# Reshaping a minibinder against a dTTP/UTP pyrophosphatase

The surface this binder covers, on a dTTP/UTP pyrophosphatase from Eubacteriales, takes in an acidic loop, the helix that follows it and a neighboring strand. The 82-residue minibinder meets it with a long loop and its second helix.

Target sequence: MTDFILASASPRRKELILNLPYSFRIETKETDEILDPDAMPEENVMAIARQKAAAVAQDNRDSLVVGCDTVVVYDSLILGKPKDAKDAGRMLRLLSGNTHRVYTGVSLILRSKKLSHSFFVCTEVSFKQLTEDEINRYVATEEPLDKAGAYGIQQYGSLFVEKIHGDYFNVVGLPINRLYTELQRTVRDYGLF

Starting binder: MSEEDFSPEQREELERLKREVKELLREILELKPGFVPPFVFDDDDDDPPGMESYLTPEQFLRMLRRDARVYRRVLERLRRER

Folding the sequences together gives this model.
Amino acid sequence: MTDFILASASPRRKELILNLPYSFRIETKETDEILDPDAMPEENVMAIARQKAAAVAQDNRDSLVVGCDTVVVYDSLILGKPKDAKDAGRMLRLLSGNTHRVYTGVSLILRSKKLSHSFFVCTEVSFKQLTEDEINRYVATEEPLDKAGAYGIQQYGSLFVEKIHGDYFNVVGLPINRLYTELQRTVRDYGLF
Amino acid sequence: MSEEDFSPEQREELERLKREVKELLREILELKPGFVPPFVFDDDDDDPPGMESYLTPEQFLRMLRRDARVYRRVLERLRRER
């Protein structure tokens, strides 16, 4: 039976991956995650996802390793995790009343079979106009502090989302439908059981 | 994707970028043996950038160009820190 590894400590990704018909274990390694401002968002998230997967695959040659990276993009700006509460408020004011894009890159690596496959998913998310009181109350929950773009769609941040165009689970942190499709193809193409 | 899917111009750039990325990575690993590249390398003469299974030639070239830019910055930083 093929050993499957999720190279992410994200609670949201760990929860979502349980829906797949494959048993994943969690293993992460520190990486130098370098965004290239001259590259497209999809290129950056795929490359970083690949780096995360490669770091774990280095010592797990017979395991299929899944790496992931998610960014929020508004007006050509990449919004990562906020530095602190003040930065979270700044990001929420940028997103307020606007449409932004969420990109997740995913990389599948199986070293012993020389498999390297990367893809990305992009979802558009539109916020209602936020009041200062709403922003301050949300930041006070601390929910935004560990999330790209300073919001999470599943809990209190759900109150801000007017519309999405694309894959909802991508915004949560893992495009589980596309990942399932790619895993089915990979299992078939490489004879993994 | 295979190398035969590349135009002659793209093949020339592909080979140039492969050589550059491989050399940059070799120099980085001499200075920081624990560095983990975005690409998976085998032990010997395997192509250092693994062929991405489902990218178009142009997408793959763009990712290699990015890798070269990033690796140059990493190497410059490591040399200054010596």

All structures and effects on binding here are computed predictions, with nothing measured. Each step swaps binder residues in the baseline, the best design so far, and is compared with it.

## Step 1: P49W

The binder's Pro49 sits in the long loop without any steady target contact. With tryptophan there, the design ranks about level, so the baseline stands. Trp49 finds no lasting partner either. Nearby, binder Glu52 trades its salt bridge to target Arg50 for a hydrogen bond to the backbone of target His117.

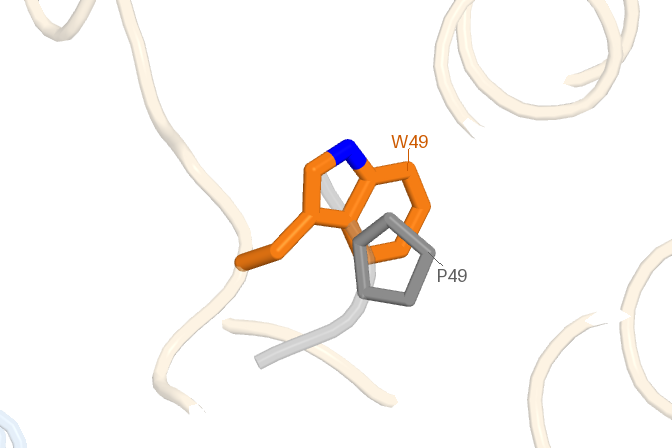
P49W, with no target residue near enough to draw; close-ups show old side chains in gray, new ones in orange and target residues in blue. Dashes in these pictures mark polar contacts in a single prediction; the text counts only contacts that most of the models share.

## Step 2: F39W

Phe39, in the binder's loop, rests against Arg50 on the target helix. Enlarging it to tryptophan is predicted to impair binding. The variant cannot be placed reliably, so crowding by the larger ring is only a guess.

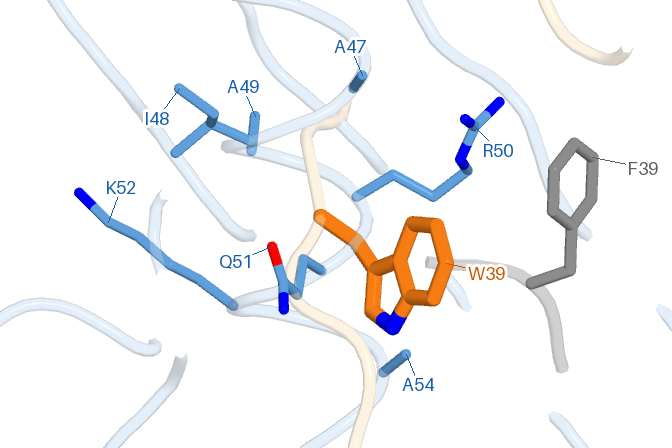
F39W, laid onto the earlier pose, near target Ala47, Arg50, Gln51 and Ala54.

## Step 3: D42S, M63Q and R69H

Binder Asp42, in the loop, pairs with target Arg61. On the second helix, Met63 touches target Met46 and Arg69 pairs with target Asp36. The triple swap ranks lower, and its placement is uncertain. Giving up charge pairs could be costly, but no single swap can be blamed.

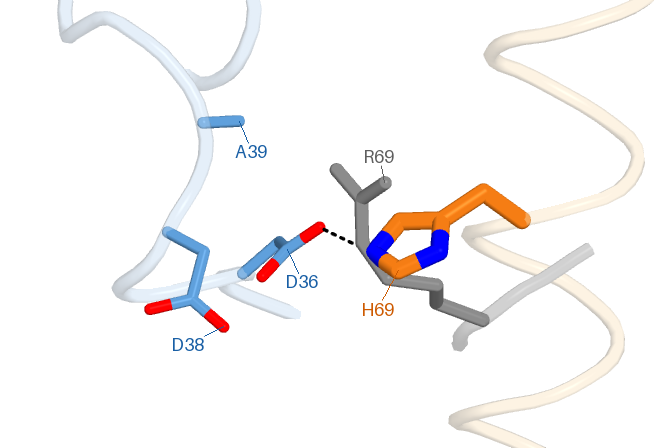
R69H beside target Asp36, Asp38 and Ala39.

## Step 4: F35W

The binder's loop residue Phe35 only grazes target Asp32. Tryptophan here comes out behind in the prediction. No dependable pose emerges, leaving the loss unexplained.

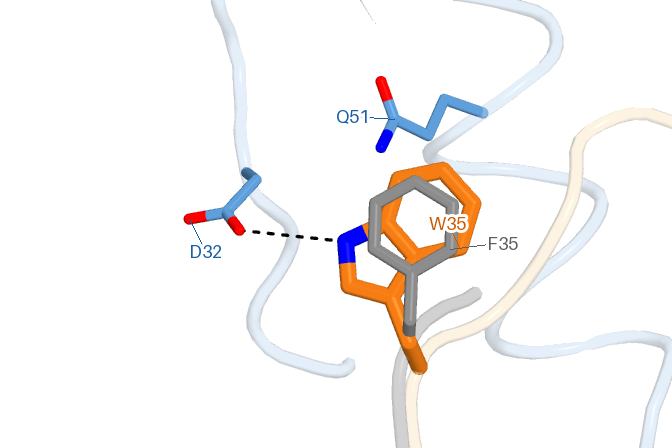
F35W beside target Asp32 and Gln51.

## Step 5: V36Y and E52L

In the binder's loop, Val36 makes a backbone hydrogen bond to target Gln51 and leans on Ala55, while Glu52 pairs with target Arg50 and hydrogen-bonds to Ser118. Together the swaps are predicted to destabilize the complex, and the pose becomes doubtful. Tyrosine may be too bulky against the helix, or leucine may leave polar partners unmet.

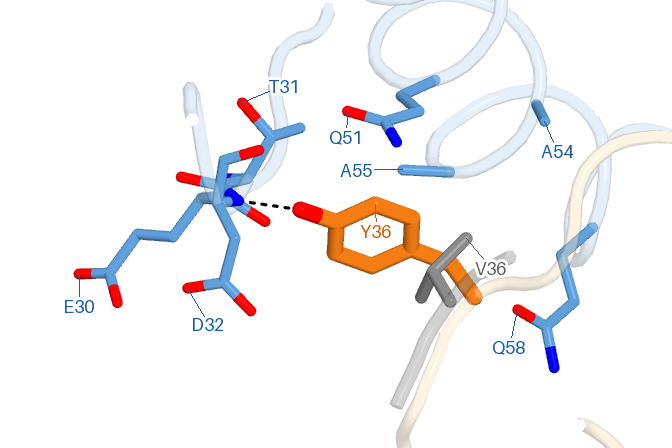
V36Y among target Thr31, Gln51, Ala54 and Ala55.

## Step 6: L55P

Leu55, in the binder's loop, has no consistent target partner. The proline variant ranks lower and yields no trustworthy pose. Proline restricts the backbone and lacks an amide hydrogen, so it may distort the loop.

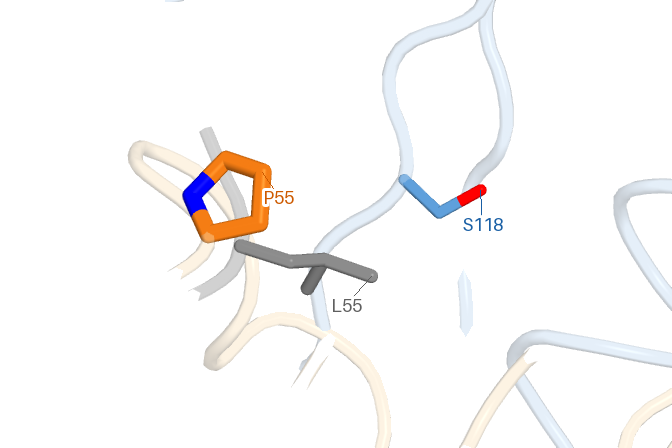
L55P, laid onto the earlier pose, near target Ser118.

## Step 7: P37Y and P38R

These binder prolines skim the target helix, Pro37 at Ala54 and Pro38 at Ala47, Arg50, Gln51 and Ala54. Replacing both leaves predicted binding about the same, and neither swap is kept. Tyr37 settles on target Gln51 and Arg38 on target Arg50, while binder Asp67 loses its salt bridge to Arg50. Repulsion between the arginines may cancel the added packing.

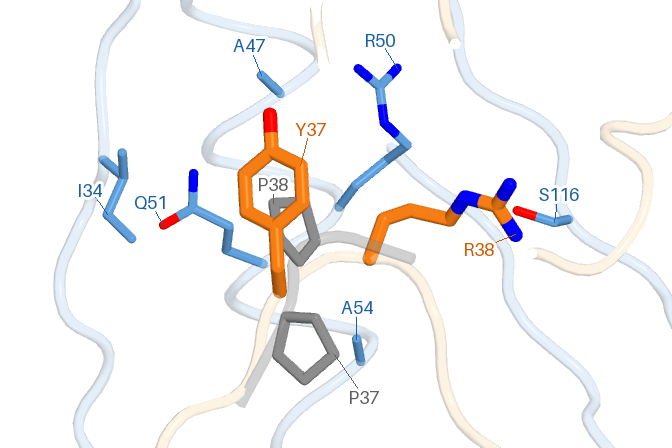
P37Y and P38R near target Ala47, Arg50, Gln51 and Ala54.

## Step 8: R62K

Arg62, on the binder's second helix, makes no steady contact. Lysine neither raises nor lowers the ranking appreciably, so arginine stays. Lys62 does form a salt bridge with target Glu43, but such a pair may gain little over leaving both charges in water.

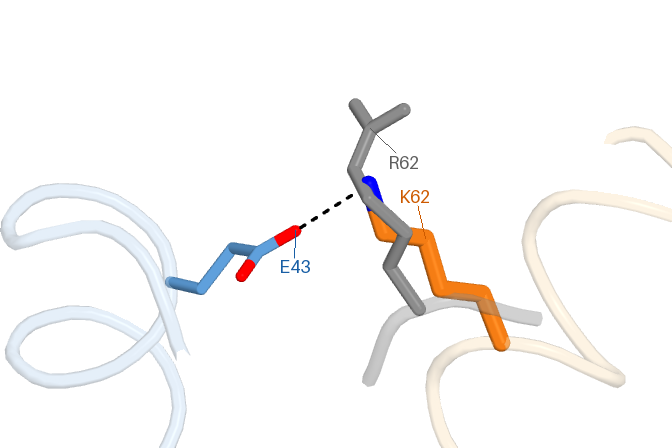
R62K beside target Glu43.

## Step 9: P38D, F39I and R66F

In the binder's loop, Pro38 skims the target helix and Phe39 touches Arg50. Helical Arg66 hydrogen-bonds to target Asn44 and the Ile34 backbone, and packs against Asp36 and Ala47. This combination is predicted to impair binding, with no reliable placement. Phenylalanine cannot supply Arg66's hydrogen bonds, though the other swaps may also contribute.

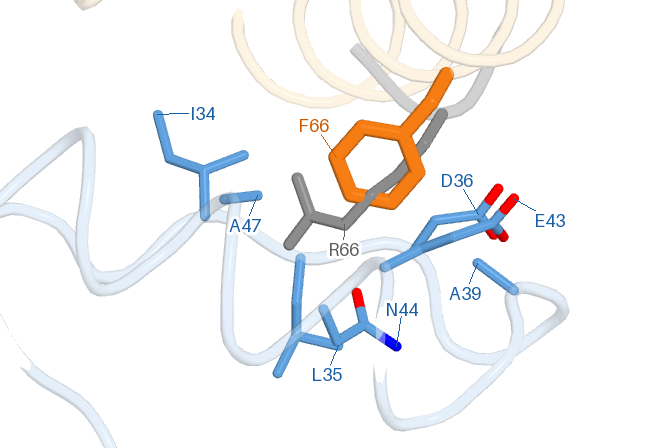
R66F among target Ile34, Asp36, Asn44 and Ala47.

## Step 10: P38S and D43E

Binder Pro38 again lies lightly on the target helix, and Asp43, further along the loop, has no regular partner. The pair is predicted to stabilize the complex, and both swaps enter the baseline.

Ser38 makes a backbone hydrogen bond to target Arg50 and packs on Gln51, while the binder's Glu43 stays unengaged. Binder Arg66 also adds packing on target Asn44. A small, flexible residue at 38 may seat the loop better, although the swaps are not tested separately.

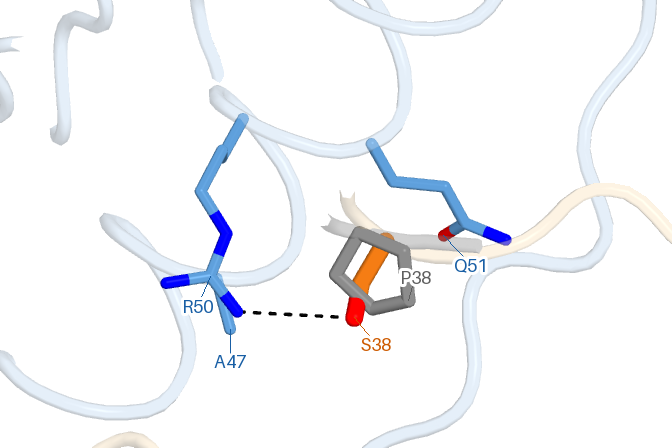
P38S near target Ala47, Arg50 and Gln51.

## Step 11: P37R, F39W and R66E

Binder Pro37 now brushes target Gln51 and Ala54, and Phe39 brushes Arg50 and Ala54. Arg66 keeps its hydrogen bonds, nestled among target Asp36, Ala39, Glu43, Asn44 and Ala47. The variant ranks far lower, without a credible pose. Glutamate at 66 would face acidic neighbors, a plausible penalty that cannot be separated from the other swaps.

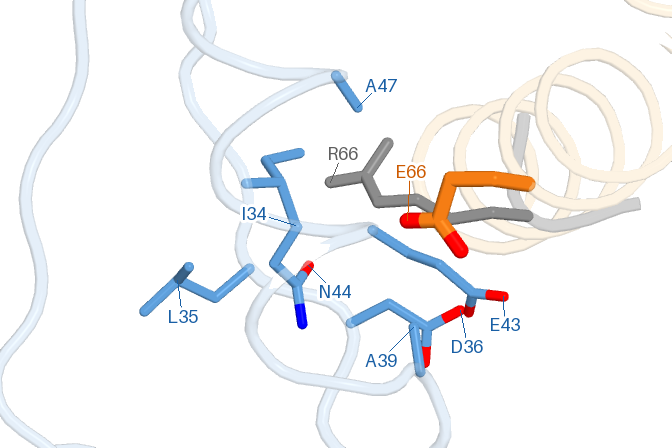
R66E among target Asp36, Glu43, Asn44 and Ala47.

## Step 12: F39V, Y54F and M63K

Binder Phe39 lightly touches the target helix, and Met63 now lies on target Arg50. Tyr54, in the loop, packs against target His117 and Arg185 and hydrogen-bonds to Asp189. These swaps come out far behind in the prediction, and the binder's position is unresolved. A lysine near Arg50, a missing hydroxyl or a smaller residue at 39 could each matter.

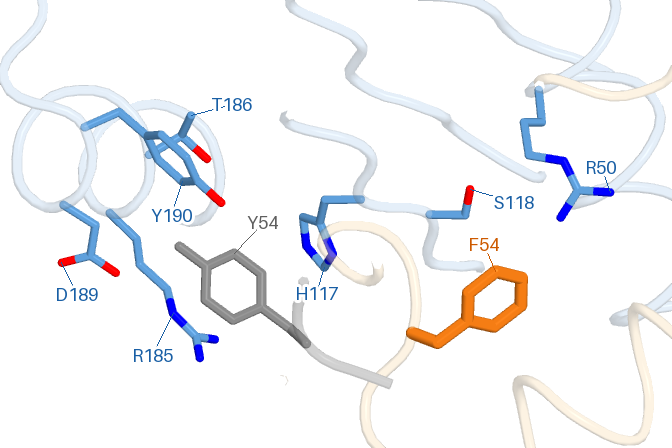
Y54F, laid onto the earlier pose, near target His117, Arg185 and Asp189.

## Step 13: F39W

Binder Phe39, only just reaching target Arg50 and Ala54, is swapped alone on the current baseline. Tryptophan is predicted to destabilize the complex. Trp39 packs on Arg50 and binder Asp45 pairs with target Lys114, but binder Val40 leaves target Ile109, and Glu52 and Ser53 let go of target Ser116. The larger ring seems to pull the loop off the strands.

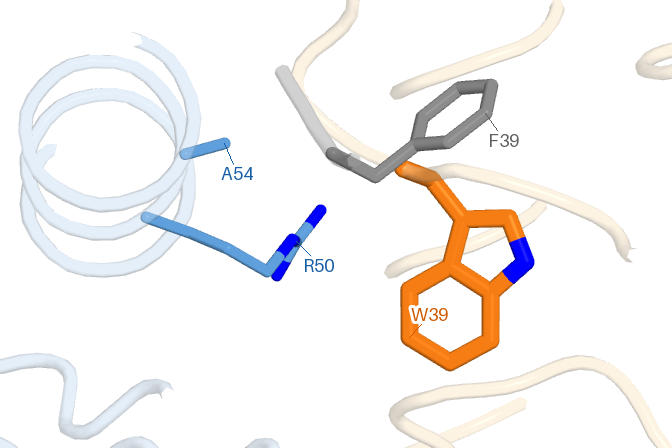
F39W beside target Arg50 and Ala54.

## Step 14: F35W, P48L and P49W

In the binder's loop, Phe35 grazes target Asp32, while Pro48 and Pro49 have no steady contacts. The triple swap is predicted to improve binding and becomes the baseline.

Trp35 packs on Asp32 and hydrogen-bonds to it, which its ring NH allows and phenylalanine cannot match. Leu48 remains free, and Trp49 just reaches target Arg111 and Ser116. Binder Arg77 replaces Lys32 as the salt-bridge partner of Asp32. On the starting design, F35W alone ranked lower and P49W was neutral, so the gain apparently depends on context, perhaps a loop with fewer prolines.

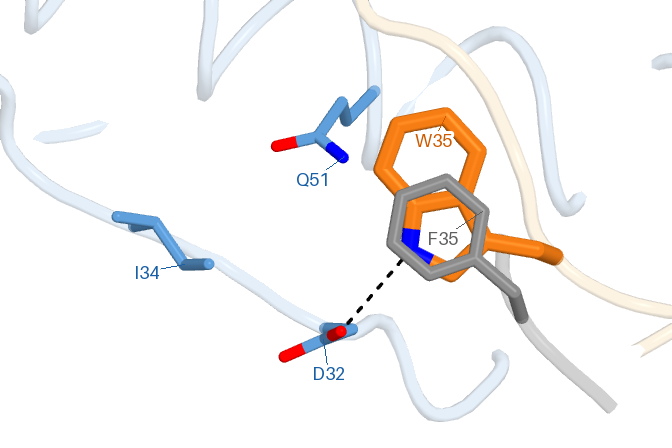
F35W near target Asp32, Ile34 and Gln51.

## Step 15: P37R and Y54F

Binder Pro37 brushes target Gln51 and Ala54, while Tyr54 lies against target His117 and Arg185. The prediction puts this pair far behind. Arg37 gains no firmer contact, Phe54 retains only Arg185, and binder Ser38 slips off target Ala47. These modest changes do not readily explain so large a drop, and either swap could be responsible.

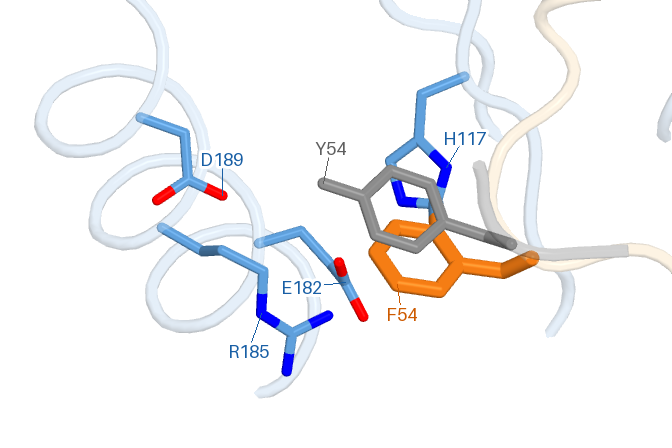
Y54F near target His117, Arg185 and Asp189.

## Step 16: R66L

Binder Arg66 reaches between the target's acidic loop and helix, hydrogen-bonding to the Ile34 backbone and Asn44. Leucine is predicted to impair binding severely. Leu66 still touches target Asp36 and Glu43, but the hydrogen bonds are gone, and new salt bridges elsewhere do not compensate. This lone swap suggests that the site needs arginine's reach, charge and hydrogen-bond donors.

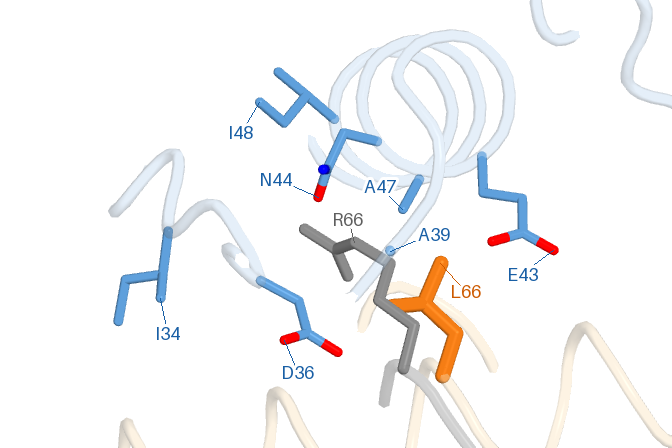
R66L among target Ile34, Asp36, Glu43 and Asn44.

## Step 17: L55F

Leu55 in the binder's loop still lacks a steady partner. With phenylalanine the design ranks higher, and the swap joins the baseline. Phe55 has no lasting target contact either. Instead, binder Ser53 gains hydrogen bonds to target His117 and the Ser118 backbone, while Tyr54 leaves His117 and Arg185. The benefit is probably indirect, through the shape of the loop.

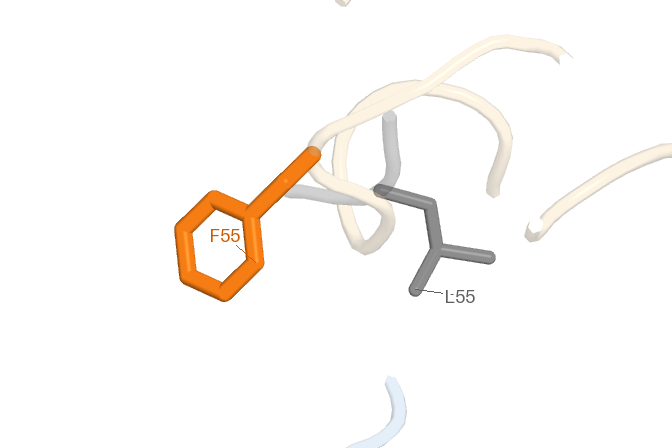
L55F, with no target residue near enough to draw.

## Step 18: E52D

The binder's Glu52 has no steady contact in this baseline. Shortening it to aspartate leaves the ranking essentially unchanged, so glutamate stays. Asp52 hydrogen-bonds to target His117 and the Ser118 backbone, displacing binder Ser53 toward target Ser116. The loop appears merely to exchange one set of bonds for another.

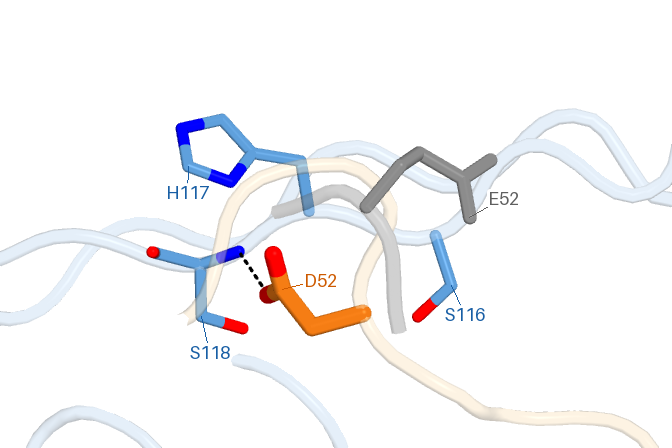
E52D, with the old binder laid onto the new pose, near target Ser116, His117 and Ser118.

## The resulting design

The best design is the one from step 17, carrying F35W, P38S, D43E, P48L, P49W and L55F. It ranks far higher than the start, and its interface is predicted with confidence.

Final binder: MSEEDFSPEQREELERLKREVKELLREILELKPGWVPSFVFDEDDDDLWGMESYFTPEQFLRMLRRDARVYRRVLERLRRER

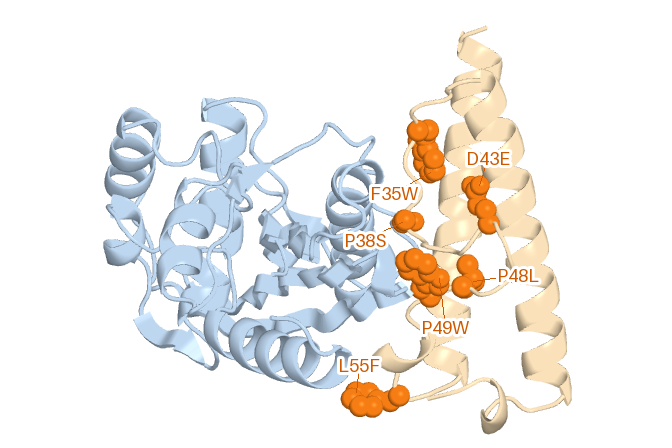
The whole final complex, with the target in pale blue, the binder in pale orange and side chains that differ from the start as orange spheres.

## What this target wants

The predictions favor positive side chains facing the target's acidic patch. Binder Arg66 has the clearest support, bonding to target Ile34 and Asn44. Around it, binder Arg69 and Arg73 pair with target Asp36, Arg77 with Asp32 and Arg62 with Glu43, while Val70 supplies nonpolar packing on Ile34.

Along the target helix, they favor compact binder residues, Val36 and Ser38, whose backbones bond to Gln51 and Arg50. Binder Met63 and Tyr54 also meet Arg50. At the strands, polar Ser53 engages target His117 and Ser118, and Asp42 pairs with target Lys114. Tryptophans at binder positions 35 and 49, on target Asp32 and near Arg111 respectively, are favored in combination with the other loop swaps. Phenylalanine at 55 helps without a steady contact of its own.

The predictions argue against removing Arg66, enlarging Phe39 to tryptophan or putting proline at 55. Variants containing P37R or Y54F also rank far lower, though neither swap is tested alone.